# Exploring a minibinder for the phage head completion protein GPL

The target is the phage head completion protein (GPL) from Enterobacterales: MFDGKSIDYQQTTLQNDGFWPDIDAGDFERARTIPPVIDHGVVINALLTAIAELNMSLTATQTRYREAGYNTADAVPGPAAIDAVRRDGAPRRTHLTALYIKALYARAKADLLPEFATIGRRDAHPGQEAPDVRRGLLAESAMALRAIMQRPRCSVSLID

The starting design is a 63-residue minibinder: SIEEIRRQIRQVQRMLRMMMKIRRESGGSDGHADEMQERQIQRIKRLLRRLRQMLRMAEEAAA

The site is mostly helical, running along the target from Gly41 to Arg66 and taking in its Asp111, Pro114 and Glu115. Target loops contribute Gln15 to Asp17 and Asp39. The binder meets this surface with two helices.

All structures and binding changes described here are computed predictions, not experimental observations. Each step makes substitutions in the best binder so far, called the reference, and is compared with it.

## Step 1: p.Glu4Phe and p.Ile44His

Binder Glu4, on helix 1, hydrogen-bonds to target Thr63, and binder Ile44, on helix 2, rests against target Thr49. How do p.Glu4Phe and p.Ile44His together affect the design?

Prediction: It probably underperforms the reference by a wide margin. No reliable bound arrangement emerges, so the new contacts are unknown. Burying a polar histidine may be costly, but either substitution could be responsible.

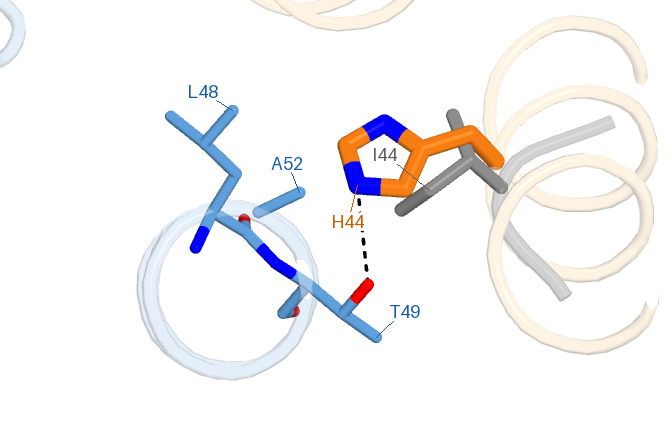
The p.Ile44His substitution near target Leu48, Thr49 and Ala52, with the old side chain gray, the new one orange and target residues blue. In every panel, a dashed line is a polar contact in that particular model; the text counts only contacts that most of the models share.

## Step 2: p.Met19Leu, p.Met36Phe and p.Leu51Met

Binder Met19, on helix 1, touches target Asn45 and Leu48. On helix 2, Met36 meets target Val42 and Glu115, and binder Leu51 meets target Met56. Do p.Met19Leu, p.Met36Phe and p.Leu51Met make a better binder?

Prediction: No, the two are on par, and the reference stays. Binder Leu19 and Met51 keep the same neighbors, while Phe36 also reaches target Asn45, Ala46 and Leu112. Target Glu115 trades a hydrogen bond with binder His32 for a salt bridge with binder Arg39, so gains and losses may cancel.

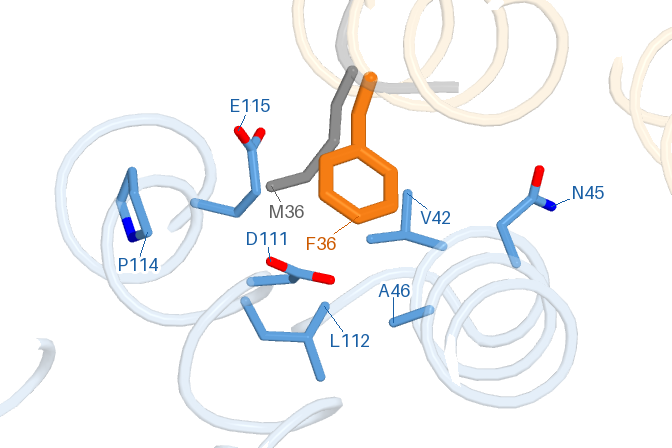
The p.Met36Phe substitution among target Val42, Asn45, Ala46, Leu112 and Glu115.

## Step 3: p.Met36Arg

Binder Met36 lies against both the nonpolar Val42 and the acidic Glu115 of the target. Would p.Met36Arg make it bind any differently?

Prediction: Yes, it is expected to bind much more weakly. Binder Arg36 forms a salt bridge with target Glu115 but leaves target Val42, and hydrogen bonds from binder His32 and the Met19 backbone disappear. In this setting, the charge pair apparently fails to repay those losses.

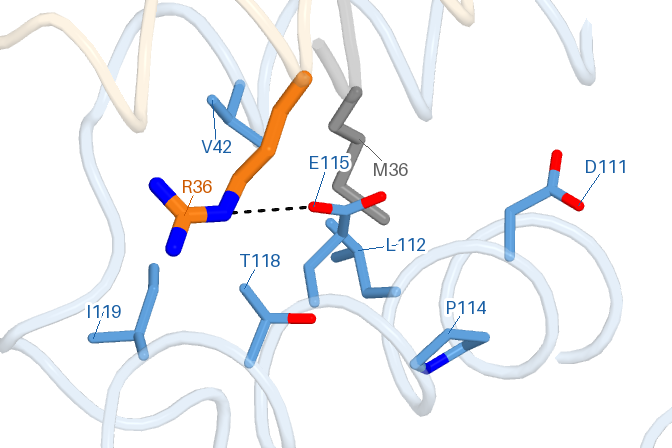
The p.Met36Arg substitution with target Val42, Pro114 and Glu115.

## Step 4: p.Leu47Tyr

Binder Leu47, on helix 2, sits against target Ala52, Glu53 and Met56. Is p.Leu47Tyr an improvement over the reference?

Prediction: No, it is a setback. Binder Tyr47 hydrogen-bonds to target Glu53 and still touches target Met56, but loses target Ala52. The ring may be too large to settle where leucine fits.

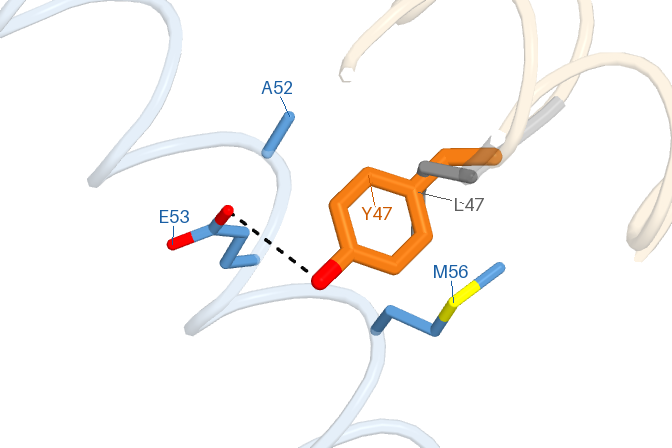
The p.Leu47Tyr substitution beside target Ala52, Glu53 and Met56.

## Step 5: p.Met36Arg and p.Leu47Val

Binder Met36 still touches target Val42 and Glu115, and binder Leu47 touches target Ala52, Glu53 and Met56. How does the design fare with both p.Met36Arg and p.Leu47Val?

Prediction: It probably outperforms the reference, and both substitutions carry forward. Binder Val47 keeps leucine's partners, and Arg36 now leans on target Pro114. Binder Gln8 gains a hydrogen bond to the target's Met56 backbone, and binder Met54 reaches target Thr59.

Because p.Met36Arg alone does badly, valine appears to make the difference, although it is untested without the arginine. Its shorter side chain may let the helices settle closer to the target.

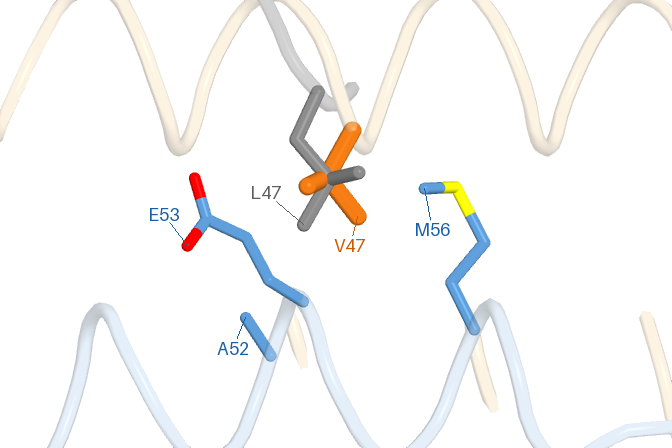
The p.Leu47Val substitution beside target Ala52, Glu53 and Met56.

## Step 6: p.Val47Tyr

Binder Val47 now faces target Ala52, Glu53 and Met56. Is the p.Val47Tyr version a better binder?

Prediction: No, it is modelled as a far poorer one. Binder Tyr47 touches target Ala52 and Met56, but the contacts just gained by binder Gln8 and Met54 vanish. This suggests that a bulky ring props the surfaces apart.

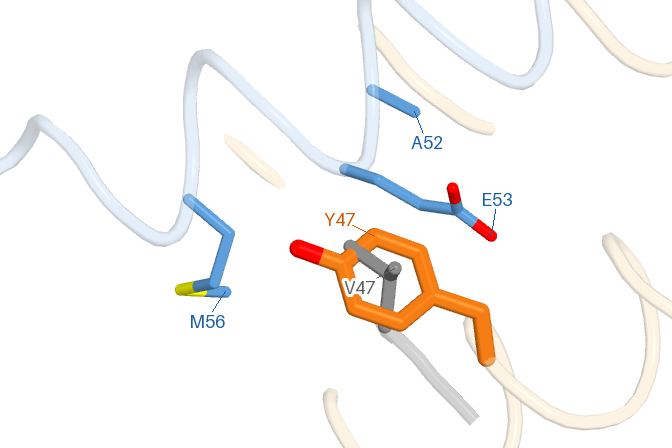
The p.Val47Tyr substitution with target Ala52, Glu53 and Met56.

## Step 7: p.Gln8Leu

Binder Gln8, on helix 1, touches target Asn55 and hydrogen-bonds to the target's Thr59 and Met56 backbone. Would p.Gln8Leu change binding?

Prediction: No, computed binding is essentially the same, and glutamine stays. Leucine keeps the contact with target Asn55 but cannot form those hydrogen bonds. They may be worth little overall, since water can also satisfy such polar groups.

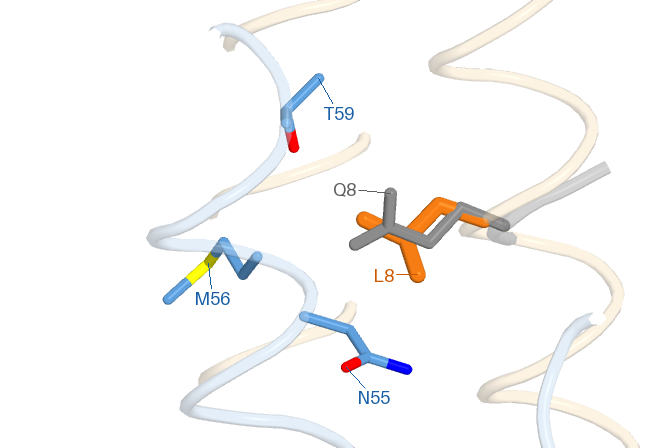
The p.Gln8Leu substitution near target Asn55, Met56 and Thr59.

## Step 8: p.Met18Thr, p.Met19Leu and p.Gln40Lys

On helix 1, binder Met18 and Met19 cover target Leu48. Binder Met19 and, on helix 2, Gln40 both touch target Asn45. Is the variant with p.Met18Thr, p.Met19Leu and p.Gln40Lys an improvement?

Prediction: No, it is on par and is not kept. Each new residue retains its predecessor's partners, and binder Lys40 adds target Ala46. This patch seems to accept several side-chain shapes.

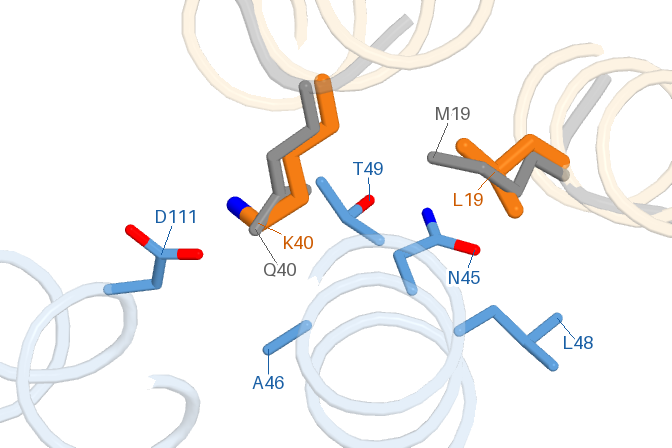
The p.Gln40Lys and p.Met19Leu substitutions with target Asn45, Ala46 and Leu48.

## Step 9: p.Met19Ser and p.Val47Lys

Binder Met19 lies over target Asn45 and Leu48, and binder Val47 over target Ala52, Glu53 and Met56. What effect do p.Met19Ser and p.Val47Lys have?

Prediction: The variant probably falls far below the reference, and it cannot be placed on the target with confidence. Lysine might in principle pair with target Glu53, but losing nonpolar packing on both helices likely matters more. The two effects cannot be separated.

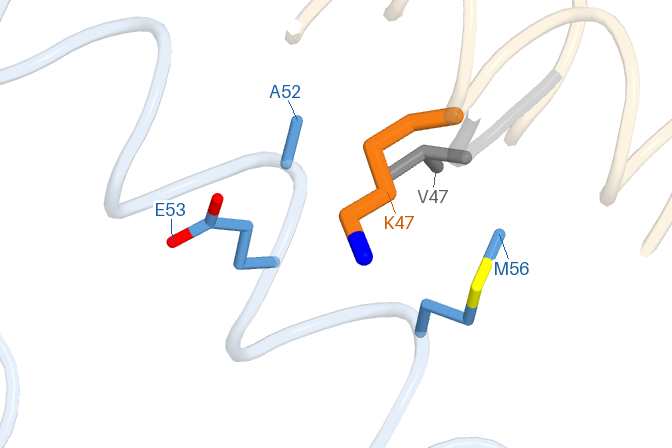
The p.Val47Lys substitution near target Ala52, Glu53 and Met56.

## Step 10: p.Leu51Asn

Binder Leu51, a helical turn beyond Val47, rests on target Met56. Does p.Leu51Asn give a better binder?

Prediction: No, they are about level, so leucine remains. Binder Asn51 only grazes target Met56, and binder Gln8 swaps its contacts for a hydrogen bond to target Asp17. Close packing at position 51 appears dispensable.

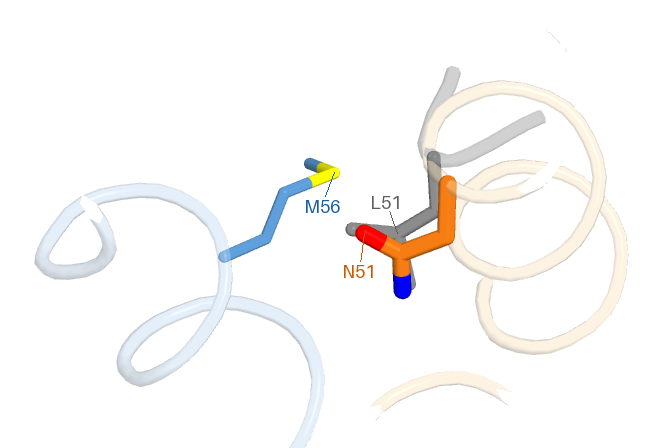
The p.Leu51Asn substitution beside target Met56.

## Step 11: p.Val47Glu

Binder Val47 sits against the target's Ala52, Glu53 and Met56. Would p.Val47Glu alter binding?

Prediction: Yes, binding is predicted to be much weaker, with no dependable structure for the complex. A likely reason is that the carboxylate would be partly buried against nonpolar side chains while being repelled by target Glu53.

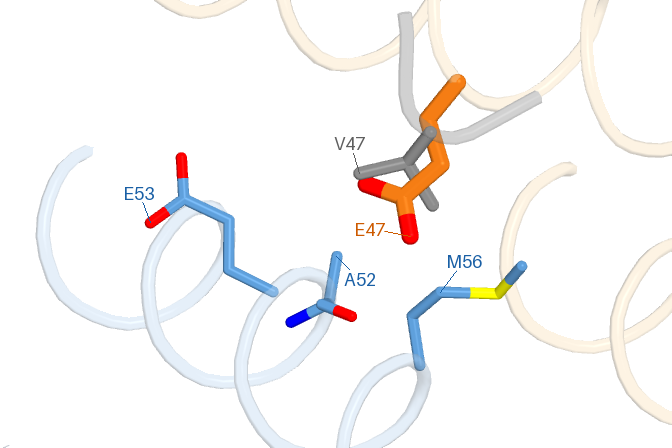
The p.Val47Glu substitution near target Ala52, Glu53 and Met56.

## Step 12: p.Met15Ile

Binder Met15, on helix 1, occupies a nonpolar patch formed by target Leu48, Ile51 and Ala52. Does p.Met15Ile improve on the reference?

Prediction: Yes, it is an improvement and becomes the new reference. Binder Ile15 touches the same residues, so the contacts do not explain the gain. Being less flexible than methionine, isoleucine may give up less freedom on binding.

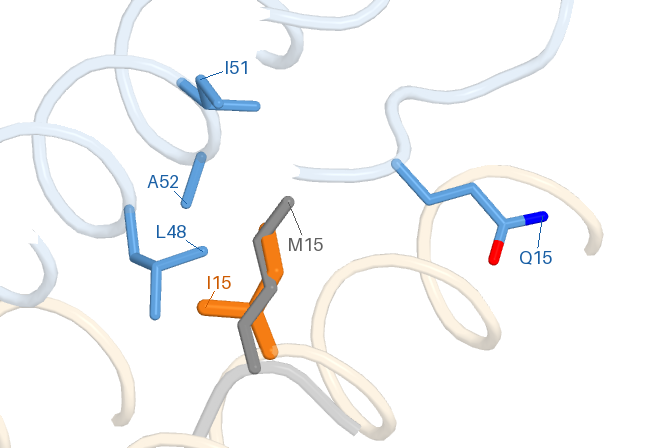
The p.Met15Ile substitution among target Leu48, Ile51 and Ala52.

## Step 13: p.Glu4Asn, p.Ala33Ile and p.Gln40Phe

Binder Glu4 now touches target Thr63 and forms a salt bridge with target Arg66. On helix 2, binder Ala33 has no lasting contact, and Gln40 meets target Asn45. How do p.Glu4Asn, p.Ala33Ile and p.Gln40Phe affect the design?

Prediction: It probably outperforms the reference, and all three are kept. Binder Phe40 spreads across target Asn45, Ala46, Thr49 and Asp111, and binder Ile33 reaches target Asp39. Binder Asn4 gives up the salt bridge, touches target Gln62 and hydrogen-bonds to the target's Thr63 and Thr59 backbone. Broader packing plausibly helps, but no single substitution can take the credit.

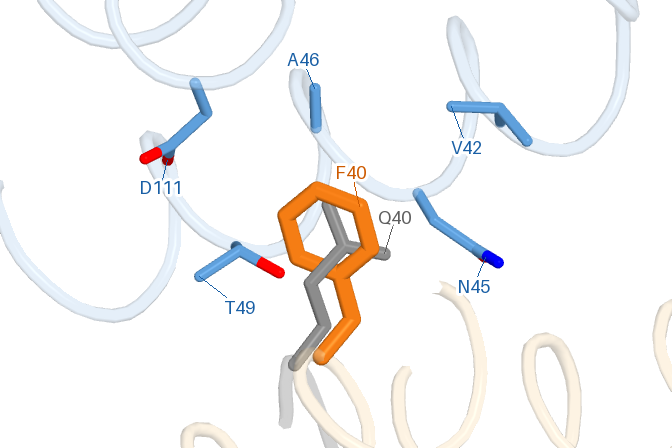
The p.Gln40Phe substitution among target Asn45, Ala46, Thr49 and Asp111.

## Step 14: p.Arg14Leu, p.Gln37Met and p.Ile44Val

Binder Arg14, on helix 1, just brushes target Asn16. On helix 2, Gln37 skims target Asn45, and binder Ile44 presses on target Thr49. Is the version with p.Arg14Leu, p.Gln37Met and p.Ile44Val a better binder?

Prediction: No, they are comparable, and the reference stands. Binder Leu14 finds no stable partner, Met37 meets target Gly41 and Val42, and binder Val44 touches target Thr49 and Ala52. Extra contacts evidently need not bring a net gain.

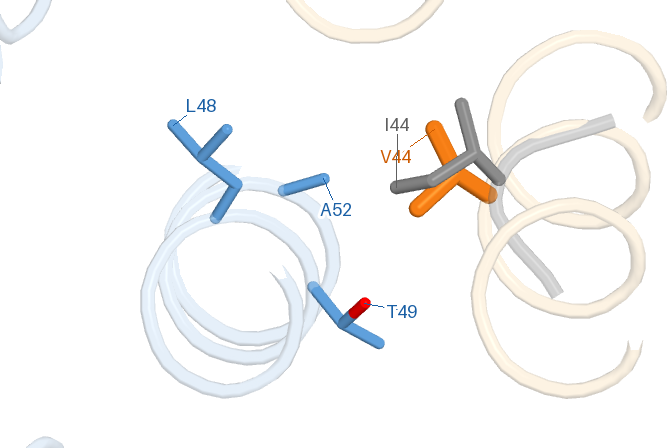
The p.Ile44Val substitution near target Leu48, Thr49 and Ala52.

## Step 15: p.Asn4Gln, p.Gln37Ile and p.Arg50Gln

Binder Asn4 hydrogen-bonds to target Thr59 and Thr63. On helix 2, Gln37 grazes target Asn45, and binder Arg50 lies along target Met56. Would p.Asn4Gln, p.Gln37Ile and p.Arg50Gln change binding?

Prediction: No, essentially no change is expected, and none is adopted. Binder Gln4 hydrogen-bonds to target Gln62 instead, binder Ile37 makes only glancing contact, and Gln50 stays on target Met56. These look like roughly even exchanges.

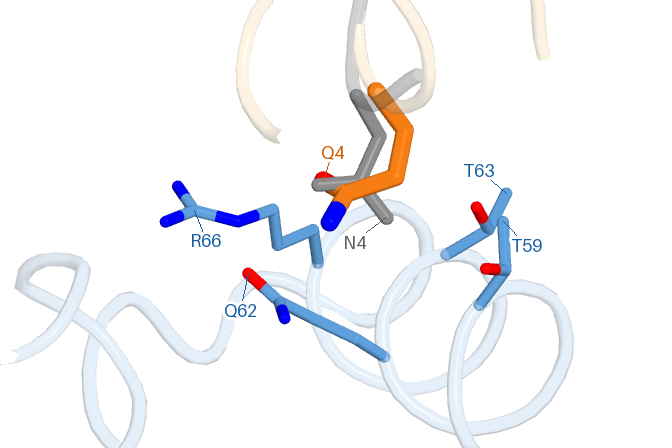
The p.Asn4Gln substitution with target Thr59, Gln62, Thr63 and Arg66.

## Step 16: p.Met54Phe

Binder Met54, late in helix 2, touches target Thr59. Is p.Met54Phe an improvement?

Prediction: No, it is on par, so methionine stays. Binder Phe54 rests on target Met56 instead, apparently trading one contact for another of similar value.

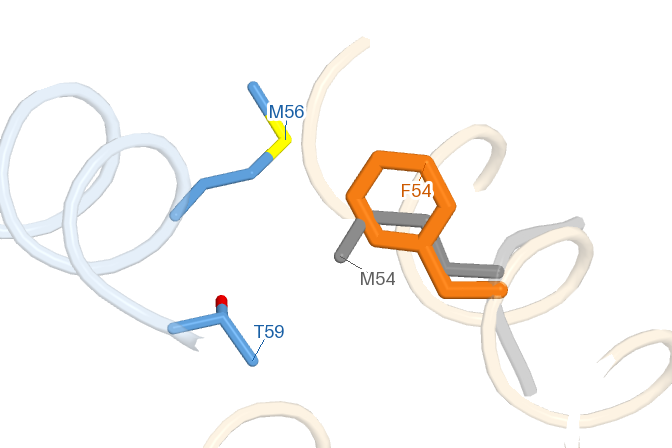
The p.Met54Phe substitution beside target Met56 and Thr59.

## Step 17: p.Asn4Val

Binder Asn4 touches target Gln62 and hydrogen-bonds to the target's Thr63 and Thr59 backbone. How does p.Asn4Val compare?

Prediction: It probably matches the reference, which is retained. Binder Val4 still touches target Gln62 but loses the hydrogen bonds, while binder Met54 picks up target Met56. Those bonds therefore seem to be optional.

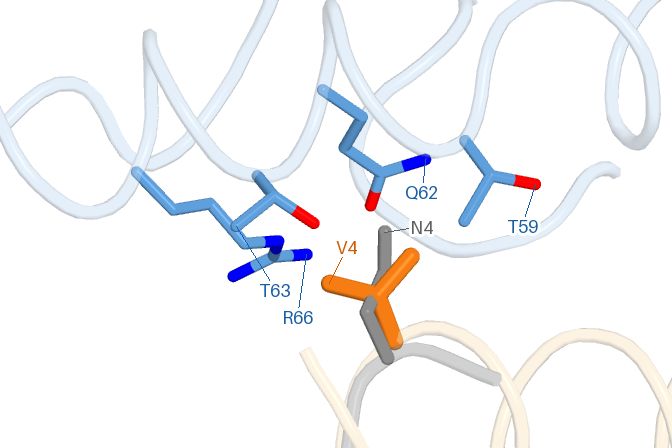
The p.Asn4Val substitution with target Thr59, Gln62, Thr63 and Arg66.

## What does this target want from a binder?

The best design comes from step 13 and is predicted to bind far better than the start. It carries p.Glu4Asn, p.Met15Ile, p.Ala33Ile, p.Met36Arg, p.Gln40Phe and p.Leu47Val.

Its sequence is: SIENIRRQIRQVQRILRMMMKIRRESGGSDGHIDERQERFIQRIKRVLRRLRQMLRMAEEAAA

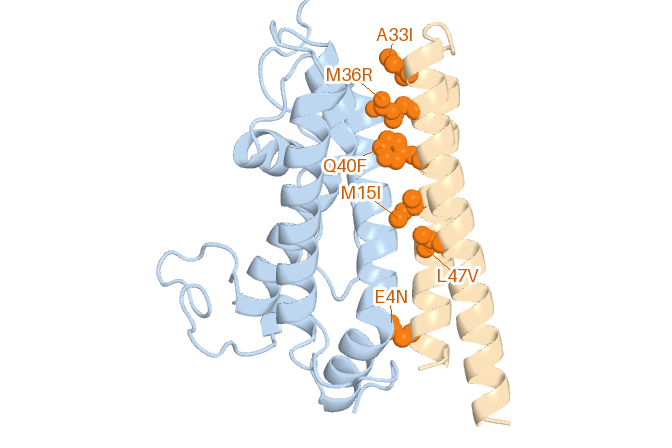
The whole final complex, with the target pale blue, the binder pale orange and side chains that differ from the start as orange spheres.

The predictions favor a largely nonpolar face laid along the target helix from Gly41 to Met56. The clearest preference is at binder position 47, where a compact hydrophobic side chain suits target Ala52 and Met56. At binder position 15, isoleucine is favored over methionine, and it joins Met18 and Met19 around target Leu48. Binder Phe40 and Ile44 cover target Thr49, although the evidence for phenylalanine is shared with binder Ile33 and Asn4.

Polar contacts border this core. Binder Arg43 pairs with target Glu53 and Asp111, binder Arg36 pairs with target Glu115, and binder Gln11 hydrogen-bonds to target Asn16 and Asn55. Binder positions 11 and 43 are never varied, so their importance is inferred from structure alone. Positions 4, 8, 51 and 54 each tolerate a single substitution with little predicted effect.

The predictions argue against a bulky ring or an acid at binder position 47, and less directly against lysine there or polar replacements at 19 and 44. They also disfavor Arg36 while Leu47 is in place, which suggests that a salt bridge is worth having only when the packing around it fits.